# Mutating a nanobody against a Bacillales dUTP diphosphatase

This site on a Bacillales dUTP diphosphatase poses a mixed chemical problem. Its strands and loops present lysines, glutamates, a leucine and exposed backbone, so a binder must cover nonpolar surface while finding partners for polar groups and both kinds of charge.

Target: MTNERPVTQVKIKKLHQDAVIPAYARAMDAGFDLVAVEDTLIAPGQSAKVPTGLAFALPEGFELQVRPRSGISAKTKLRLSNAPGTVDAGYRGEVCVLIDNIRIASGKSGKVCLGAGENEVTVEQEVDAHSYLIKKGDRIAQGVIAIVPVAQFEVVDELDETERGAGGFGSSGIKS

Starting nanobody: EVQLVESGGGLVQAGGSLRLSCVASGIISEDSALAWYRQPPGNERDWVATIYEGFTRYADSVKGRFTVSRDNAKNTLYLQMNSLEPEDTATYYCWDADRDIWGQGTLVTVSS

Predicted structure:
């Protein structure tokens, strides 16, 4: 027996010539990069729908999760609006990444704002300095293929006791 | 081998309308991903619009003015262009994403 990672076949279509077909960078990576297919400017406090130019056909019992990239979350004030985003097995439309710019407006307008690496970028229009320009080709999120079972609910009067019980939200402590 | 042939280009005044057609020699189905691109004189080819499964998406520069549609029974892709501007002057190409083939293009010139 070998320690092989399970494989499921996922059909993918390009909807734009510049769309980037994802790949796992390393064999052990949980996710593959999702790449912006066009430039998107996001003013402070605003949200945008960043297209990938890709459509997926997932097999039944699977979803595609759209998750943040830690490098972007650590370096910037860009956040995915609905992480993890859910792409259902029946969804055939373009996959987009919903992104918020959580910065407060700087109050300074000019032709300089921020890139997805928190670097200065020049733009043609007057924008608030705390705007983000996501450029075509930027790796803006990651995709993860996940198994999703269907729940069949049984309504009961009581739940079985567990060691955790009803102790959510850090009840197991911070100092393990 | 499938071929794509665009037609409907020509000279039009700013504010006018044109309808482009792209006829495929092969079968087009609902799951075909089809697009329009344009190449302004001396510039790179730019994406204009895509249609796939009844989803459509448009470049910001044409949104609200252009409409992509298709007639699968006629193996034809359409681009309705309204409120044309001189910046819309370009050779327009259709693209079949599944086959990765392009038409020869049709020239649209918008005069001021």
């Amino acid at each position: 027996m070998t320690n092989e990672r399970p494989v499921t076949q996922v059909k993918i279509k390009k909807l734009h010539q510049d769309a980037v077909i994802p790949a796992y960078a390393r064999a052990m990576d949980a996710g593959f990069d999702l790449v912006a297919v066009e430039d998107t400017l996001i003013a402070p406090g605003q949200s945008a729908k960043v297209p990938t130019g890709l459509a997926f056909a997932l097999p039944e019992g699977f979803e595609l999760q759209v998750r943040p990239r830690s490098g972007i979350s650590a370096k910037t004030k860009l956040r995915l609006s609905n992480a993890p985003g859910t792409v259902d097995a029946g969804y055939r439309g373009e996959v987009c990444v919903l992104i918020d710019n959580i910065r407060i407006a700087s109050g300074k307008s000019g032709k300089v704002c921020l890139g997805a690496g928190e670097n200065e970028v020049t733009v043609e229009q007057e924008v608030d300095a705390h705007s983000y320009l996501i450029k075509k080709g930027d790796r803006i999120a990651q995709g993860v293929i996940a198994i999703v079972p269907v729940a069949q609910f049984e309504v009961v009067d009581e739940l079985d006791e567990t060691e955790r019980g009803a102790g959510g939200f850090g009840s197991s402590g911070i100092k393990s | 081998e499938v071929q794509l042939v665009e037609s409907g280009g020509g000279l039009v005044q700013a504010g006018g309308s044109l309808r482009l057609s792209c006829v495929a020699s092969g079968i087009i189905s609902e799951d075909s991903a089809l697009a329009w691109y344009r190449q302004p004189p001396g510039n790179e080819r730019d994406w204009v619009a895509t249609i796939y499964e009844g989803f459509t998406r448009y470049a910001d520069s044409v949104k609200g003015r252009f409409t992509v549609s298709r007639d699968n029974a006629k193996n034809t892709l359409y681009l309705q262009m309204n409120s044309l501007e001189p910046e819309d002057t370009a050779t327009y190409y259709c693209w079949d994403a599944d086959r990765d083939i392009w038409g020869q293009g049709t020239l649209v010139t918008v005069s001021s």

All structures and binding outcomes here are computed predictions, not measurements. Numbering is sequential along each chain and follows no antibody scheme. Each step mutates the incumbent, the best design so far.

## Step 1: tyrosine 52 to arginine, tryptophan 95 to histidine

The pair is predicted to impair binding severely. In the incumbent, CDR2 Tyr52 lies against target Lys13, Leu15 and Ala55, while CDR3 Trp95 covers target His16 and Gln17. The variant cannot be placed reliably, perhaps because it gives up so much aromatic surface.

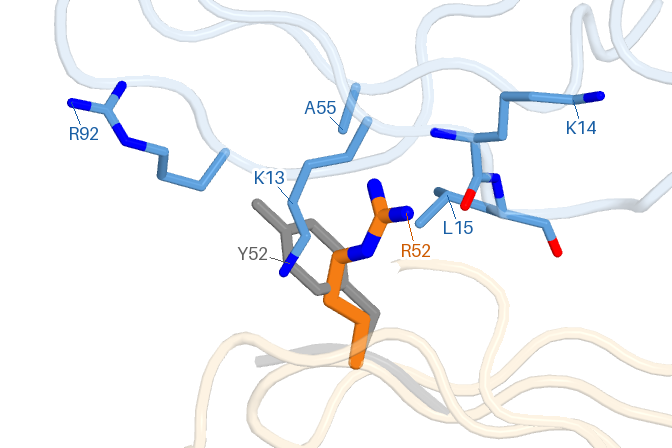
Tyrosine 52 to arginine, overlaid on the incumbent's pose near target Lys13 and Leu15 (old side chain gray, new orange, target blue). Only one of the repeated predictions is pictured each time, with dashes for its possible hydrogen bonds; the text follows the consensus of the predictions, so the two can differ.

## Step 2: serine 32 to alanine, aspartate 98 to serine

A large predicted loss follows, with no dependable pose. CDR1 Ser32 only grazes target Lys13, whereas CDR3 Asp98 forms a salt bridge with it, making the missing carboxylate the likelier cause.

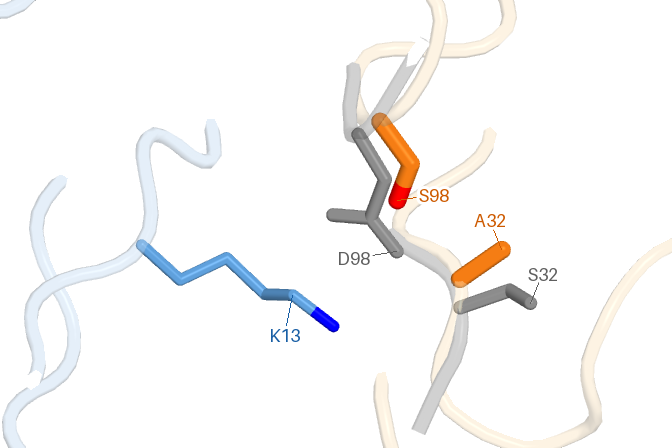
Aspartate 98 to serine and serine 32 to alanine, beside target Lys13.

## Step 3: tyrosine 52 to phenylalanine, threonine 56 to lysine

This variant comes out behind in the prediction. Phe52 keeps tyrosine's packing partners, and CDR2 position 56 has no persistent target contact before or after. The contacts leave the loss unexplained.

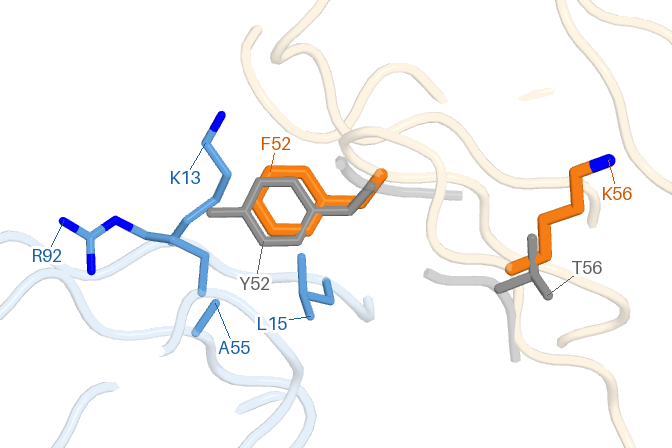
Tyrosine 52 to phenylalanine and threonine 56 to lysine, with target Lys13, Leu15 and Ala55.

## Step 4: tyrosine 52 to leucine

Predicted binding is essentially unchanged, and the incumbent stays. Leu52 retains only target Leu15 among tyrosine's partners, suggesting that an aromatic ring is dispensable here.

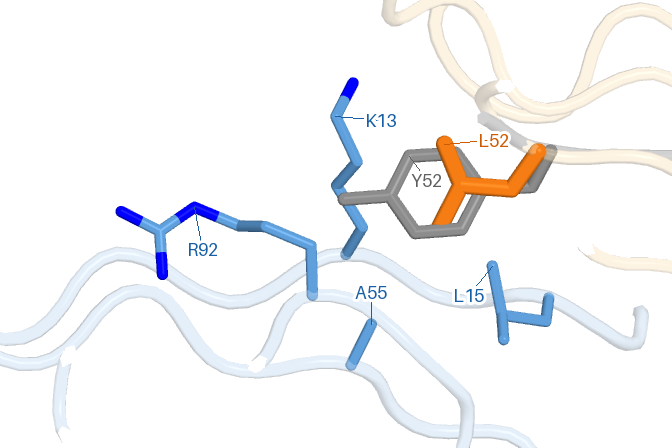
Tyrosine 52 to leucine, near target Lys13, Leu15 and Ala55.

## Step 5: threonine 50 to serine

Serine is inferior by the score. CDR2 Thr50 both rests against target Leu15 and hydrogen-bonds to its backbone, but Ser50 hardly reaches it. Threonine's methyl group probably supplies packing and orients the hydroxyl.

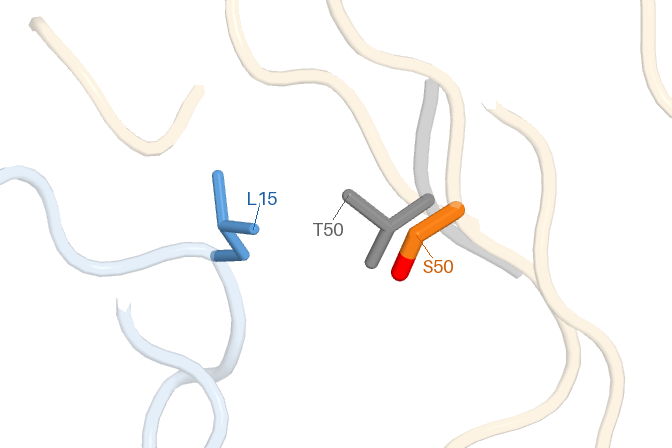
Threonine 50 to serine, beside target Leu15.

## Step 6: glutamate 53 to leucine

The prediction comes out about level, so the mutation is dropped. CDR2 Glu53 has no lasting target contact; Leu53 leans on target Arg92 without evident benefit.

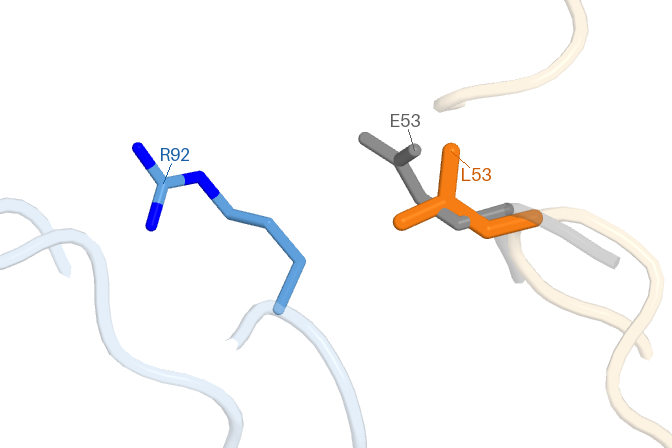
Glutamate 53 to leucine, beside target Arg92.

## Step 7: serine 32 to alanine, tyrosine 52 to leucine

Together these are predicted to improve binding, and both enter the incumbent. Ala32, like serine, just brushes target Lys13, while Leu52 meets target Lys13 and Leu15 but gives up Ala55. Since Leu52 alone is neutral, Ala32 appears to help in its company, though the contacts do not show how. This also points to Asp98's removal as the trouble in step 2.

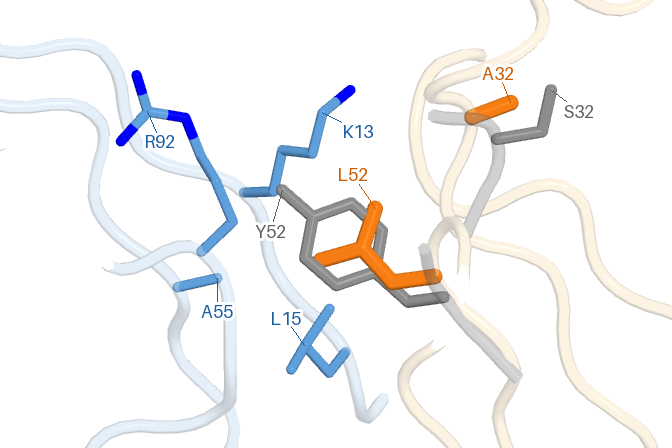
Tyrosine 52 to leucine and serine 32 to alanine, near target Lys13 and Leu15.

## Step 8: phenylalanine 55 to tryptophan

Tryptophan brings a predicted gain and is carried forward. CDR2 Phe55 sits against target Gly93 and Glu94. The larger indole keeps both and also reaches target Leu15, plausibly burying more nonpolar surface.

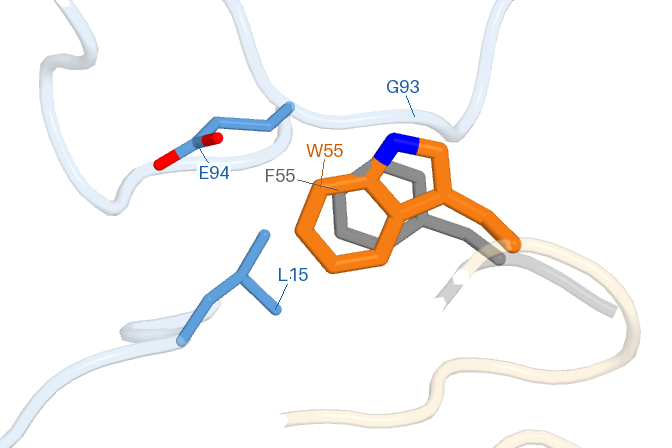
Phenylalanine 55 to tryptophan, with target Leu15, Gly93 and Glu94.

## Step 9: threonine 50 to aspartate, leucine 52 to threonine, arginine 57 to aspartate

The combination is predicted to destabilize the complex greatly, and no credible pose emerges. CDR2 Arg57 forms salt bridges with target Glu38 and Glu94, which aspartate would likely repel. The other mutations put more polar groups where the binder covers target Leu15, so blame cannot be apportioned.

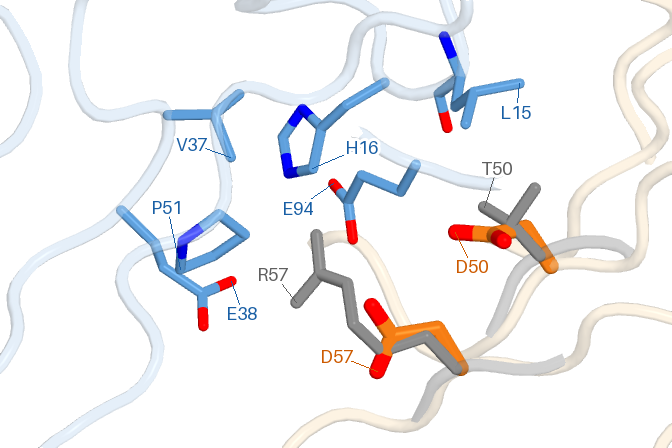
Arginine 57 to aspartate and threonine 50 to aspartate, overlaid on the incumbent's pose near target Leu15, Glu38 and Glu94.

## Step 10: arginine 57 to tyrosine

Tyrosine falls far behind in the prediction, leaving the binder's placement uncertain. A ring might imitate Arg57's packing against target Pro51 and Glu94, but cannot replace its salt bridges. As in step 9, positive charge seems to matter here.

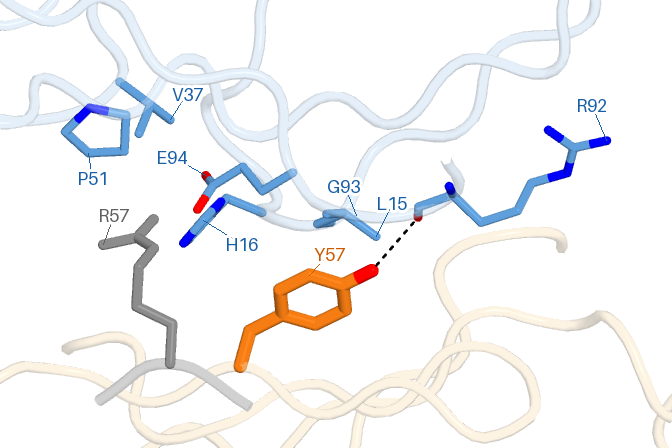
Arginine 57 to tyrosine, near target Pro51 and Glu94.

## Step 11: leucine 52 to lysine, glycine 54 to glutamate, alanine 97 to serine

This variant is superior by the score and becomes the incumbent. Lys52 keeps target Leu15, trades target Lys13 for Ala55, and hydrogen-bonds to the backbone of target Arg92. In CDR3, Ser97 turns alanine's faint contact with target Lys14 into a hydrogen bond to its backbone. CDR2 position 54 remains without a stable partner, while binder Asp31 gains a salt bridge to target Lys13. The new polar bonds may explain the gain, but no single mutation can be credited.

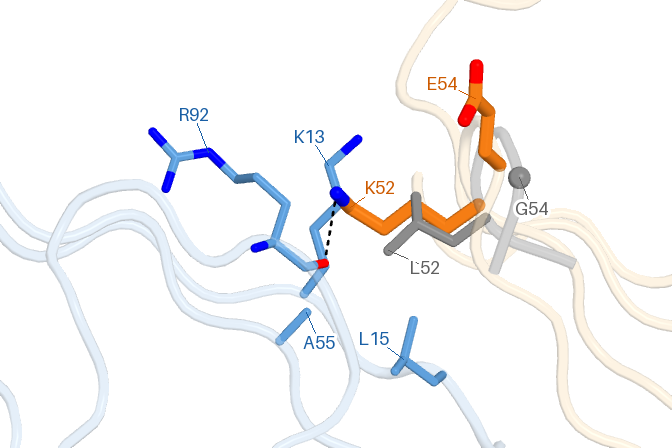
Leucine 52 to lysine and glycine 54 to glutamate, with target Leu15, Ala55 and Arg92.

## Step 12: aspartate 31 to phenylalanine

The predicted loss is large, and no trustworthy pose remains. CDR1 Asp31 holds target Lys13 through a backbone hydrogen bond and a salt bridge. A bulky, neutral ring forfeits the charge pairing and may disturb the backbone contact.

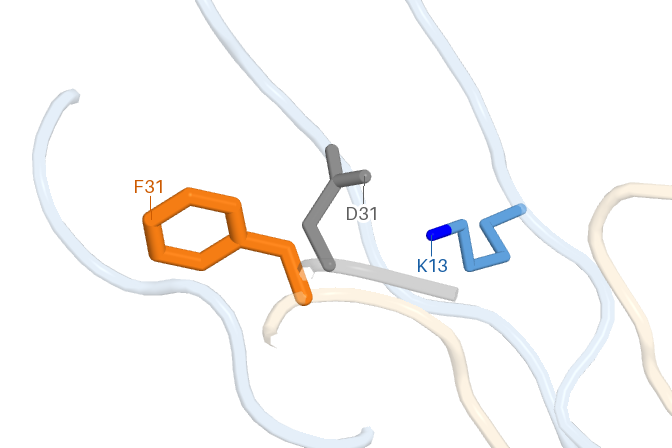
Aspartate 31 to phenylalanine, beside target Lys13.

## Step 13: lysine 52 to phenylalanine, tryptophan 55 to tyrosine

These mutations are predicted to impair binding sharply. Phe52 contacts target Lys13, Leu15 and Ala55 but lacks the hydrogen bond to Arg92. Tyr55 keeps target Leu15 and Glu94, hydrogen-bonding to the latter, but leaves Gly93. Elsewhere, binder Ala33 meets target Leu15, and binder Asp31 loses its salt bridge. The new contacts apparently cannot repay those lost.

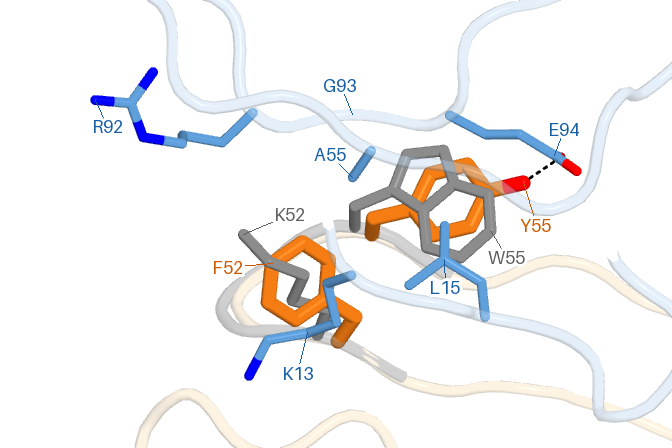
Lysine 52 to phenylalanine and tryptophan 55 to tyrosine, near target Leu15, Arg92 and Glu94.

## Step 14: aspartate 31 to leucine, threonine 50 to asparagine

By the score this pair is far inferior, and its pose is unresolved. Leu31 cannot pair with the charge of target Lys13, and Asn50 may fit target Leu15 less well than threonine does. Either could be responsible.

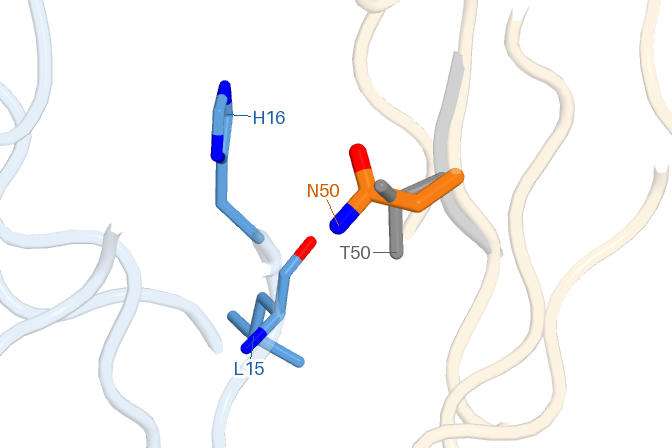
Threonine 50 to asparagine, overlaid on the incumbent's pose beside target Leu15 and His16.

## Step 15: aspartate 31 to threonine, aspartate 98 to isoleucine

The result is a heavy predicted loss, without a reliable pose. Both aspartates form salt bridges with target Lys13, so removing them probably leaves its charge unpaired.

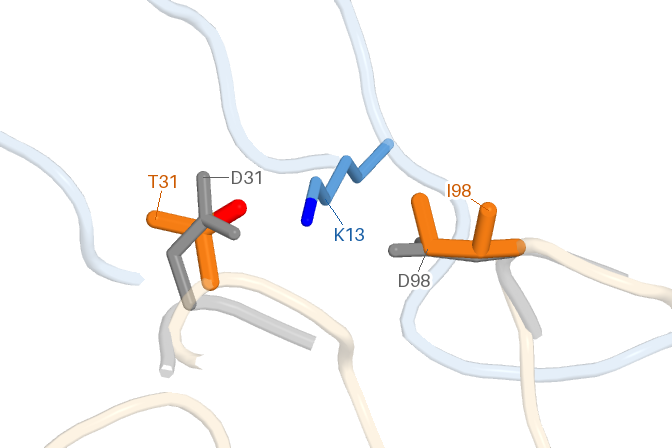
Aspartate 98 to isoleucine and aspartate 31 to threonine, overlaid on the incumbent's pose beside target Lys13.

## What this target wants

The best design is the step 11 incumbent, which comes out far ahead of the start in the prediction and has a confidently modelled interface. Its new residues are Ala32, Lys52, Glu54, Trp55 and Ser97.

Final nanobody: EVQLVESGGGLVQAGGSLRLSCVASGIISEDAALAWYRQPPGNERDWVATIKEEWTRYADSVKGRFTVSRDNAKNTLYLQMNSLEPEDTATYYCWDSDRDIWGQGTLVTVSS

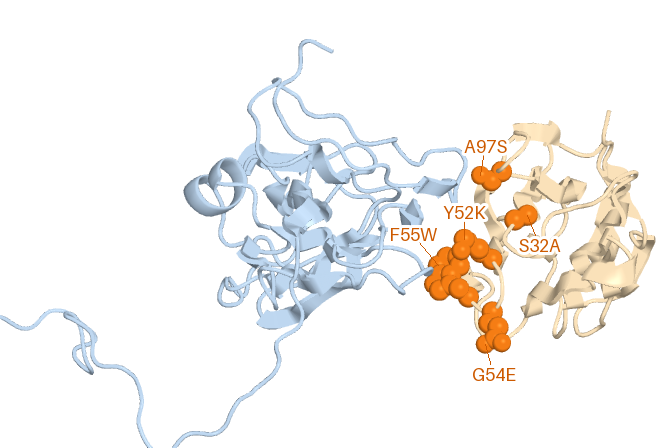
The final complex, with the target pale blue, the binder pale orange and side chains differing from the start as orange spheres.

The predictions favor complementary charges: binder aspartates at 31 and 98 for target Lys13, and arginine at 57 for target Glu38 and Glu94. Around target Leu15, they favor threonine at 50, tryptophan at 55 and some hydrocarbon at 52. Binder Lys52 and Ser97 add hydrogen bonds to target backbone, though they are supported only as part of a combination. Binder Tyr37, Trp47, Trp95 and Trp102 provide aromatic cover for target His16 and Gln17, but none is tested alone.

The predictions disfavor removing the paired charges, trimming Thr50 to serine, or combining Phe52 with Tyr55, even where new contacts appear in exchange.